# A nanobody against an HxlR-type helix-turn-helix protein

The starting design is a 122-residue nanobody that sits on a mostly helical surface of an HTH hxlR-type domain-containing protein from Actinomycetes. All structures and binding outcomes here are computed predictions, not laboratory measurements.

Target sequence: MPDIEQICRGDVVTAGHLRDVLDRVGDKWSMLVISLLEHGPRRYGQLATDIPGISQRMLTVTLQRLERDGLVTRTSYPEIPPRVEYALSPLGASLQEPISALAQWAYAHKDEFLASRDRYDAKA

Starting nanobody: QVQLQESGGGLVQAGGSLRLSCAASGTGFRVNTMGWYRQAPGKERELVASITVLGFTNYADSVKGRFTISRDNAKNTVYLQMNSLKPEDTAVYYCAVKAFRIGGGRPAYEYWGQGTQVTVSS

Backbone model:
Amino acid sequence: MPDIEQICRGDVVTAGHLRDVLDRVGDKWSMLVISLLEHGPRRYGQLATDIPGISQRMLTVTLQRLERDGLVTRTSYPEIPPRVEYALSPLGASLQEPISALAQWAYAHKDEFLASRDRYDAKA
Amino acid sequence: QVQLQESGGGLVQAGGSLRLSCAASGTGFRVNTMGWYRQAPGKERELVASITVLGFTNYADSVKGRFTISRDNAKNTVYLQMNSLKPEDTAVYYCAVKAFRIGGGRPAYEYWGQGTQVTVSS
Repeated sequence: MPDIEQICRGDVVTAGHLRDVLDRVGDKWSMLVISLLEHGPRRYGQLATDIPGISQRMLTVTLQRLERDGLVTRTSYPEIPPRVEYALSPLGASLQEPISALAQWAYAHKDEFLASRDRYDAKA
Repeated sequence: QVQLQESGGGLVQAGGSLRLSCAASGTGFRVNTMGWYRQAPGKERELVASITVLGFTNYADSVKGRFTISRDNAKNTVYLQMNSLKPEDTAVYYCAVKAFRIGGGRPAYEYWGQGTQVTVSS
């Protein structure tokens, strides 16, 4: 039987993993990259152009994180010069349903958010 | 399980405009990328425009600057505003939707409308 310390250590590792996943889902740059790649593979320059406001540093860091977590694949094709593309992995593609659920919720409650914000701001 | 209701096609003179719409409905599915394809007689079906849930658009080169895709996520409805129409735009336009079963994850399912005729006279 696992002792209490092993169970507690397992719970801490599991909670840490869950927080890492939530960081990706809650990270606006990761979500935007995943959404853009729904159209298919893209080169770095296409992602940099199409994601408003993203710096090259942030795009690079974001792609590295997504690749490390197995959500995005980077493929180099043997052309001259080599063609490098980023695409959703099967795991990355599985996030499309949760992203759609969050977006649908956000759009469905937009007026309620704005009204609450207006009421709060009027207290000044 | 997802049903698509298209509207807005018809006959228009060159230089004119049309607005297509397509509403997706169904239980147990979550709608993701939506778009429009077209097929002219004797030609293969081609992508015209698509839009992701977060609003990223993709356009065929032949329609860039003239067509605008948009969506209303609360209504699961996609629109195609077609301006500066040319006789070459004459085709049957098909709504296409990618959807996922709620709680099922993958694979994605693709659903197609019945198509609507757009005819541009010179």

Numbering is sequential along each chain, not by an antibody scheme. In the binder's CDR2, Leu54 and Phe56 cover a largely nonpolar patch of target Met31, Leu32, Ser35, Leu36 and Ile99. Beside it, binder Thr33, Ser50 and Thr52 hydrogen-bond to target Glu38, His39 and Ser35, respectively. Binder Arg30, Asn32, Val53 and Phe100 line the target helix running from Gln96 through Gln104, where Arg30 forms a salt bridge with target Glu97.

## 1. Ile51Asp/Leu54Met/Gly103Ser

When Ile51Asp/Leu54Met/Gly103Ser is modeled, the predicted complex is destabilized. Binder Met54 keeps leucine's contacts with target Ser35 and Ile99 but loses Met31, while positions 51 and 103 hardly engage the target in either form. Thinner nonpolar packing may contribute, and a new salt bridge from binder Lys98 to target Glu38 does not rescue the mutant.

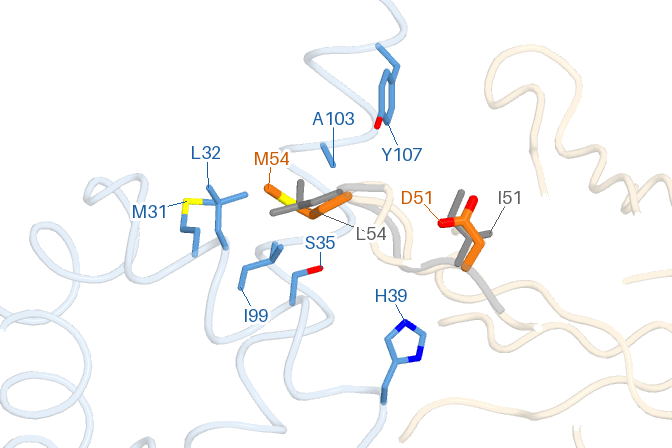
Leu54Met and Ile51Asp, with old side chains gray and new ones orange, near target Met31, Ser35, His39 and Ile99 in blue. These views use one predicted model apiece and draw its polar contacts as dashes; the description keeps to bonds found in a majority of the models.

## 2. Leu54Val/Ile102Phe

Leu54Val/Ile102Phe, within the binding loops, is predicted to strongly disfavor binding. The mutant cannot be placed reliably, so its contacts are unknown. Valine may be too short to span target Met31 and Ile99 as leucine does, though the added bulk at binder position 102 could also matter.

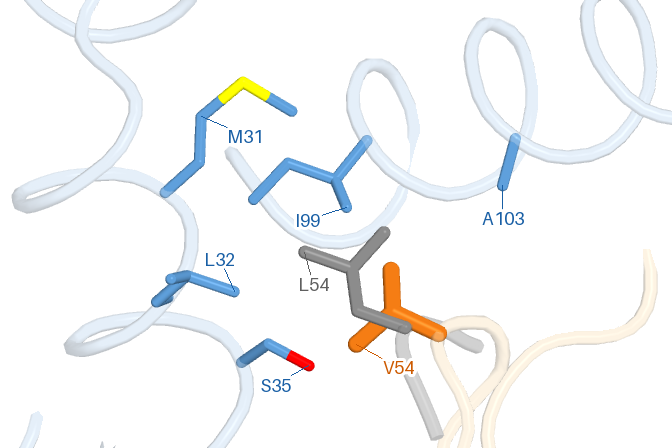
Leu54Val beside target Met31, Leu32, Ser35 and Ile99.

## 3. Phe100Val/Arg106Leu

Consider Phe100Val/Arg106Leu, which worsens predicted binding. Binder Phe100 lies against target Gln96 and Glu97, whereas the smaller valine reaches only Glu97. Binder Leu106 adds target Pro90 and Ala93 to the Ser94 contact that arginine makes, so a wider footprint there is not enough to make this pair favorable.

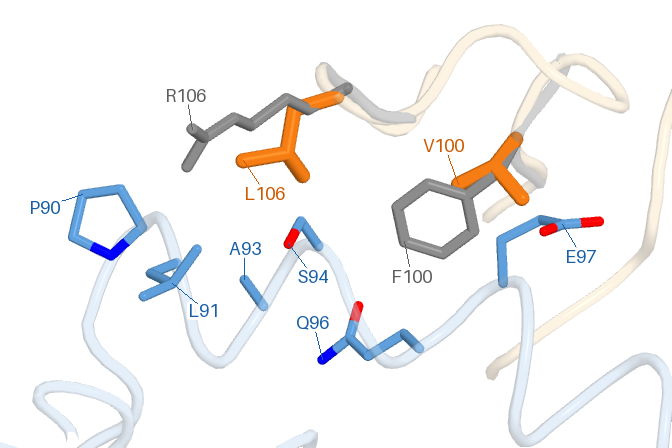
Arg106Leu and Phe100Val with target Pro90, Ala93, Ser94, Gln96 and Glu97.

## 4. Thr52Val/Phe56Arg/Phe100Trp

Against the incumbent, Thr52Val/Phe56Arg/Phe100Trp likely loses on predicted binding, and by a wide margin. No dependable pose emerges, leaving only chemical inference. Valine lacks the hydroxyl that bonds to target Ser35, and arginine brings a charge to the spot where phenylalanine covers target Leu32 and Leu36. Neither effect can be separated from that of the larger tryptophan.

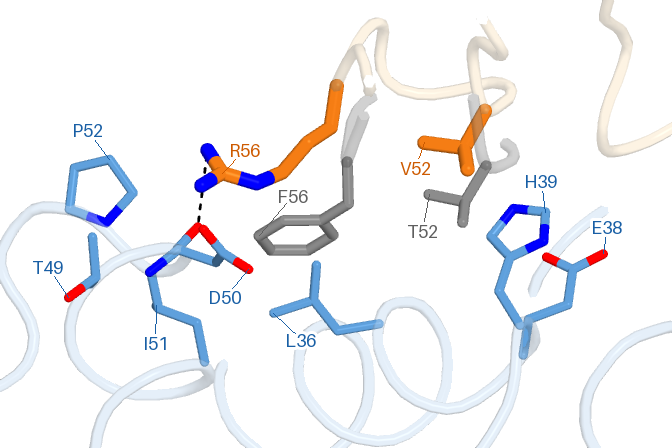
Phe56Arg and Thr52Val near target Leu36, Glu38, His39 and Ile51.

## 5. Asn32Tyr/Val53Phe/Phe100Tyr

For the Asn32Tyr/Val53Phe/Phe100Tyr mutant, we'd expect weaker binding than the incumbent's. Binder Tyr32 trades hydrogen bonds to target Ser100 and the Gln96 backbone for packing against Glu38 and Gln96. Binder Phe53 shifts from target Ser100 toward Gln104 and Tyr107, and binder Tyr100 bonds to the target's Ala93 backbone. Binder Leu54 loses target Ile99, suggesting that the extra rings disturb the neighboring fit.

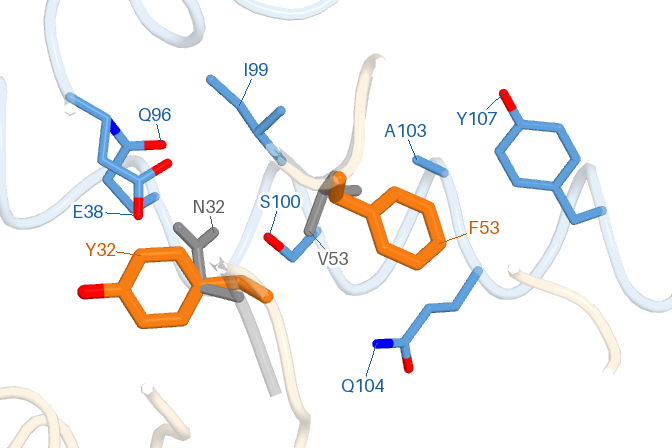
Val53Phe and Asn32Tyr with target Glu38, Gln96, Ser100, Gln104 and Tyr107.

## 6. Ile51Ser/Leu54Tyr/Phe100Leu

When Ile51Ser/Leu54Tyr/Phe100Leu is modeled, the predicted complex is greatly destabilized. Its arrangement is too uncertain to read contacts from. Two packing side chains change shape together. Binder Ile51 only grazes target His39, but this position usually faces a nanobody's core, so serine might loosen the support for CDR2.

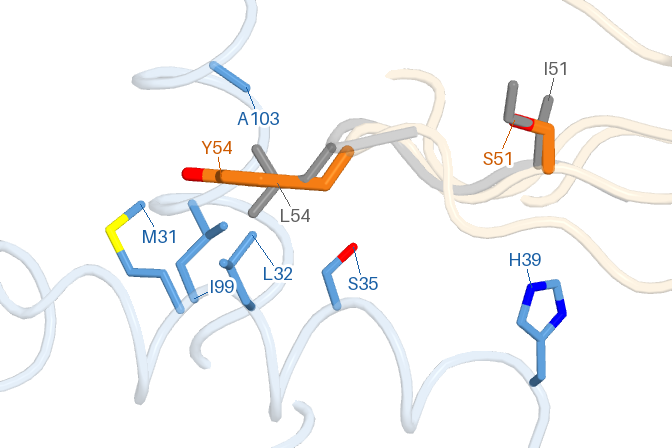
Leu54Tyr and Ile51Ser near target Met31, Ser35, His39 and Ile99.

## 7. Val53Ile/Leu54Tyr

Val53Ile/Leu54Tyr, within CDR2, is predicted to disfavor binding. Both larger side chains keep the old contacts, with isoleucine adding target Gln104 and tyrosine adding target Ala103. Meanwhile, binder Arg30 stops packing against target Glu97, and binder Asn32 swaps its bond to the target's Gln96 backbone for one to Glu38. These contacts do not clearly explain the decline.

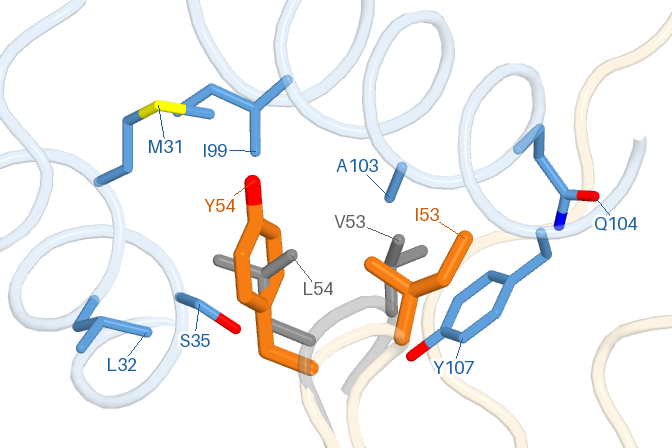
Leu54Tyr and Val53Ile with target Met31, Ser35, Ile99, Ala103 and Gln104.

## 8. Thr52His/Val53Trp/Gly103Phe

Consider Thr52His/Val53Trp/Gly103Phe, which sharply worsens predicted binding. The mutant finds no trustworthy position on the target. In the incumbent, binder Thr52 fits against target Ser35, Glu38 and His39, and binder Val53 against target Ser100 and Ala103. Rings may be too large for these sites, although the new CDR3 phenylalanine could share the blame.

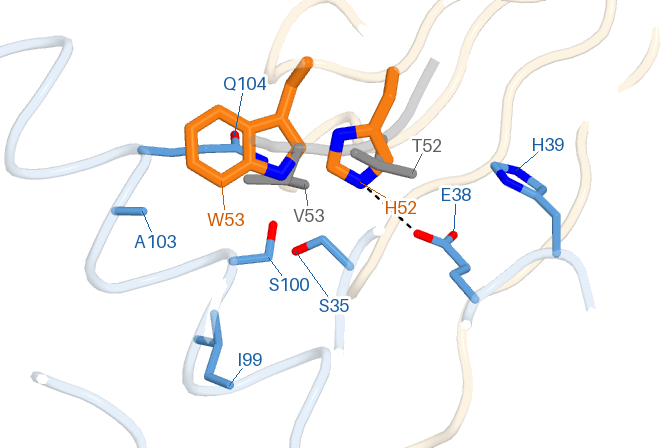
Val53Trp and Thr52His near target Ser35, Glu38, His39, Ser100 and Ala103.

## 9. Thr33Ser/Arg101Ser

Against the incumbent, Thr33Ser/Arg101Ser likely wins on predicted binding. Binder Ser33 keeps the hydrogen bond to target Glu38, while binder position 101 still only brushes target Glu97. Binder Asn32 now bonds to target Glu38 instead of the Gln96 backbone, and framework Asn73 bonds to target Tyr107, though binder Arg30 and Arg106 lose some packing. Dropping threonine's methyl may let the polar groups settle better, but neither replacement is tested alone. Both carry forward.

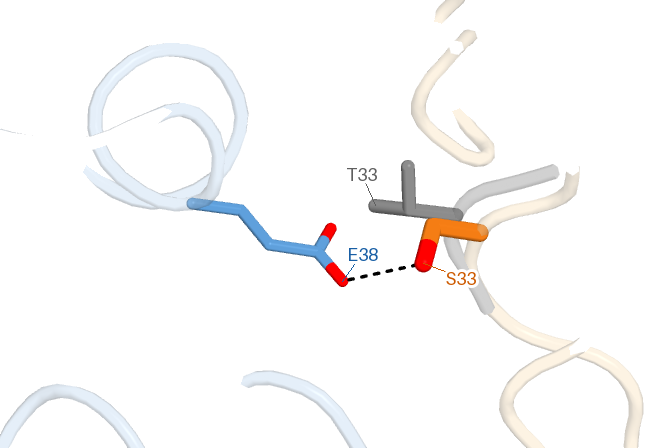
Thr33Ser beside target Glu38.

## 10. Ser50Ala/Ile51Leu

For the Ser50Ala/Ile51Leu mutant, we'd expect far weaker binding than the new incumbent's. These conservative-looking replacements leave the binding geometry unresolved. Alanine removes the hydroxyl that bonds to target His39, and leucine's different branching might reshape the base of CDR2.

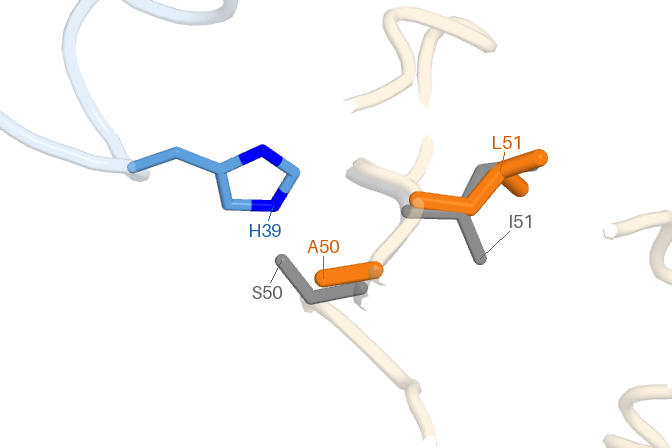
Ser50Ala and Ile51Leu beside target His39.

## 11. Ser101Glu/Gly105Ala

When Ser101Glu/Gly105Ala is modeled, the predicted stability of the complex is essentially unaffected. Both binder positions go from skimming target Glu97 to making no consistent contact, which fits a peripheral role for this stretch of CDR3. The incumbent stays.

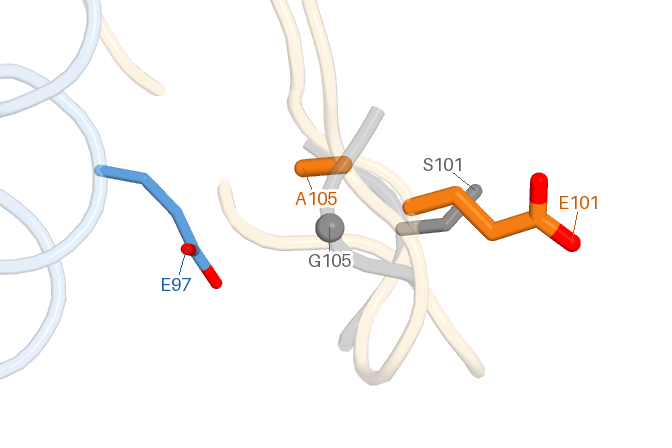
Ser101Glu and Gly105Ala near target Glu97.

## 12. Thr57Pro/Gly103Thr

Thr57Pro/Gly103Thr, within the binding loops, is predicted to favor binding. Direct contacts do not explain the gain: binder position 57 remains at the fringe of target His39, and binder position 103 gives up its faint contact with target Glu97. Adding proline and removing glycine both restrict backbone motion, so the loops may hold their bound shape more readily. Both replacements join the incumbent.

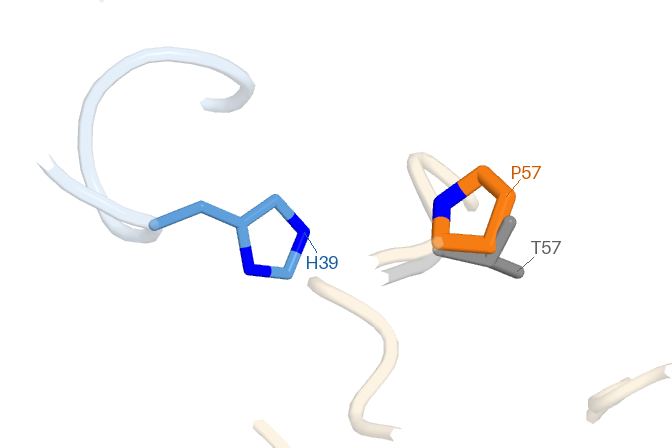
Thr57Pro beside target His39.

## 13. Ser33Gly/Thr52Asn

Consider Ser33Gly/Thr52Asn, which greatly worsens predicted binding. Glycine loses serine's hydrogen bond to target Glu38. Binder Asn52 bonds to both the side chain and backbone of target Ser35, but lacks threonine's packing against target His39. Binder Leu54 and Phe56 also lose target Ile99 and Ile51, respectively, suggesting that the small hydroxyl residues help seat the nonpolar ones.

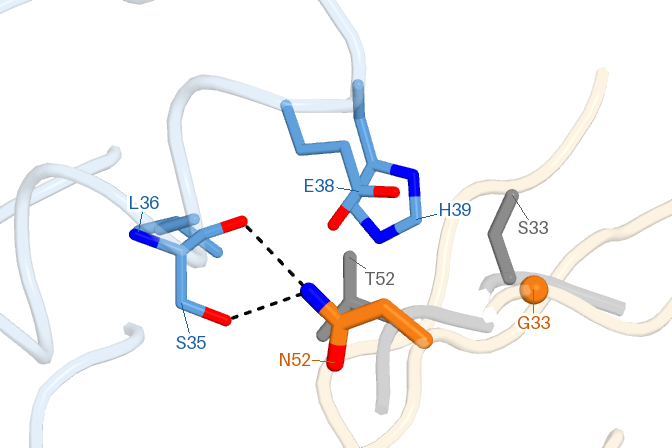
Thr52Asn and Ser33Gly with target Ser35, Leu36, Glu38 and His39.

## 14. Arg30Met/Asn58Asp/Phe100Met

Against the incumbent, Arg30Met/Asn58Asp/Phe100Met likely loses heavily on predicted binding. Binder Met30 keeps target Ala101 and Gln104 within reach, but loses arginine's Ser100 contact and Gln104 hydrogen bond. Binder Met100 retains target Glu97 without Gln96, and binder Asn32 loses its bond to target Glu38. Binder Asp58 turns a hydrogen bond with target Arg42 into a salt bridge. That pairing looks favorable, making the flexible methionines the likelier cause.

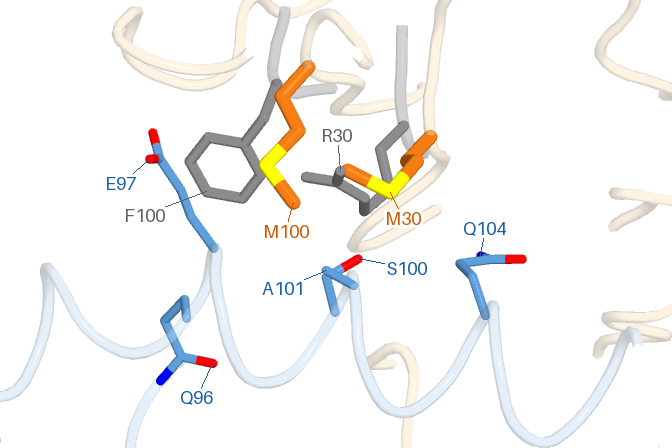
Arg30Met and Phe100Met with target Gln96, Glu97, Ser100, Ala101 and Gln104.

## 15. Arg30Gly/Asn58Asp/Glu110Gln

For the Arg30Gly/Asn58Asp/Glu110Gln mutant, we'd expect stronger binding than the incumbent's. Binder Asp58 again pairs with target Arg42, while binder position 110 stays out of contact. Glycine gives up nearly all of arginine's interactions, but the binder's Val31 backbone bonds to target Gln104, and binder Asn32 leaves target Glu38 to pack against Gln96 and bond to Glu97.

Glycine may let CDR1 settle closer to the helix, although no replacement is isolated here. The gain comes despite binder Ser50 losing its bond to target His39 and binder Phe100 losing target Gln96. All three replacements carry forward.

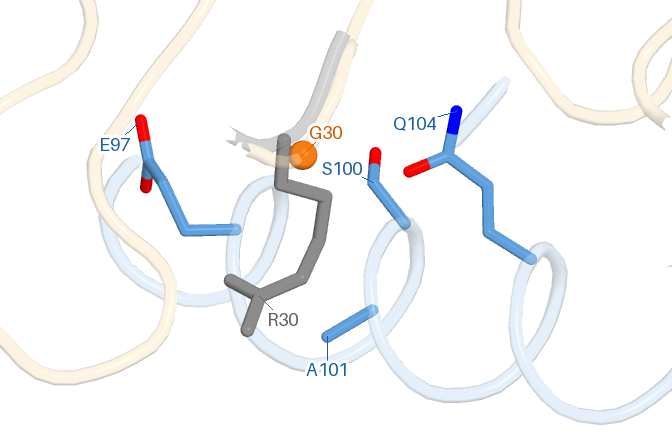
Arg30Gly near target Glu97, Ser100, Ala101 and Gln104.

## 16. Gly30Ser/Phe100Tyr

When Gly30Ser/Phe100Tyr is modeled, the predicted complex is destabilized. Binder Ser30 gains packing against target Ser100 and a bond to Gln104, and binder Lys98 pairs with target Glu38. However, binder Val31 loses its backbone bond to target Ser100, and binder Asn32 loses target Gln96 and Glu97. Binder Tyr100 also trades target Ser100 and Ala101 for Gln96. Either replacement may disrupt CDR1's fit, and neither is kept.

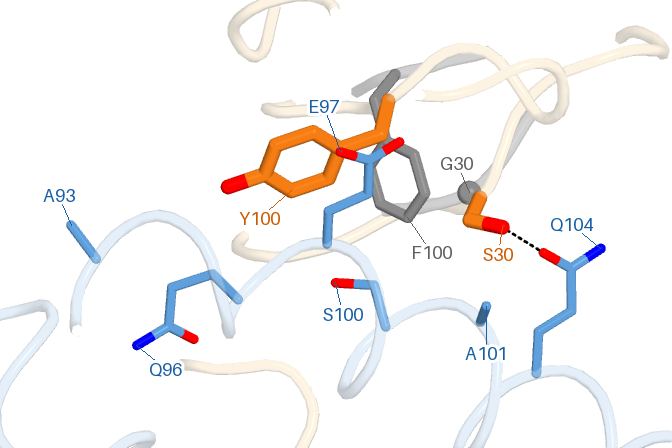
Phe100Tyr and Gly30Ser with target Gln96, Glu97, Ser100, Ala101 and Gln104.

## The resulting design

The best design is mutant 15, carrying Arg30Gly/Thr33Ser/Thr57Pro/Asn58Asp/Arg101Ser/Gly103Thr/Glu110Gln relative to the start. It is predicted to bind far better than the starting nanobody, and its interface is modeled with confidence.

Final sequence: QVQLQESGGGLVQAGGSLRLSCAASGTGFGVNSMGWYRQAPGKERELVASITVLGFPDYADSVKGRFTISRDNAKNTVYLQMNSLKPEDTAVYYCAVKAFSITGGRPAYQYWGQGTQVTVSS

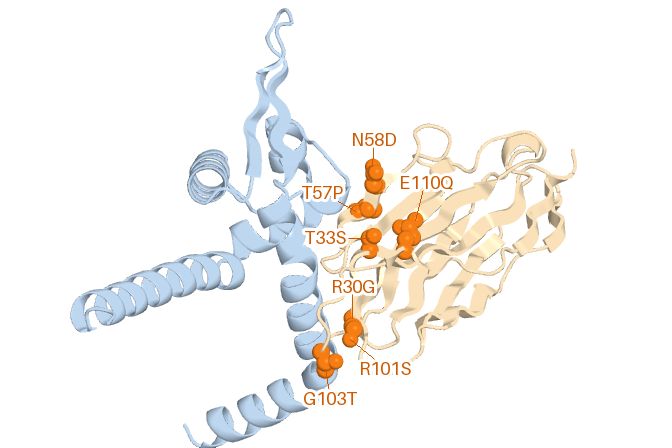
The whole final complex, with the target pale blue, the binder pale orange and side chains that differ from the start as orange spheres.

## What this target wants from a binder

The predictions favor nonpolar side chains at binder positions 54 and 56, where leucine and phenylalanine together cover target Met31, Leu32, Leu36, Ile51 and Ile99. Beside that patch, they favor small hydroxyl residues, with binder Ser33 bonding to target Glu38 and binder Thr52 to target Ser35. An aspartate at binder position 58 complements target Arg42, though it does not guarantee a gain.

Along the target helix from Gln96 to Tyr107, the favored surface is compact. Binder Gly30 accompanies backbone bonds from binder Val31 to target Ser100 and Gln104, while binder Asn32 bonds to target Glu97 and Ser100. Binder Val53 and Phe100 supply packing, and framework Asn73 and Asn76 meet target Tyr107 and Gln104.

The predictions argue against enlarging binder Asn32 or Val53, removing the hydroxyl at binder position 33, 50 or 52, or replacing binder Ile51, Leu54, Phe56 or Phe100. Every mutant that does so fares worse, although each carries several replacements, so individual blame remains an inference. Peripheral binder positions such as 57, 101, 103 and 105 appear to offer more room for change.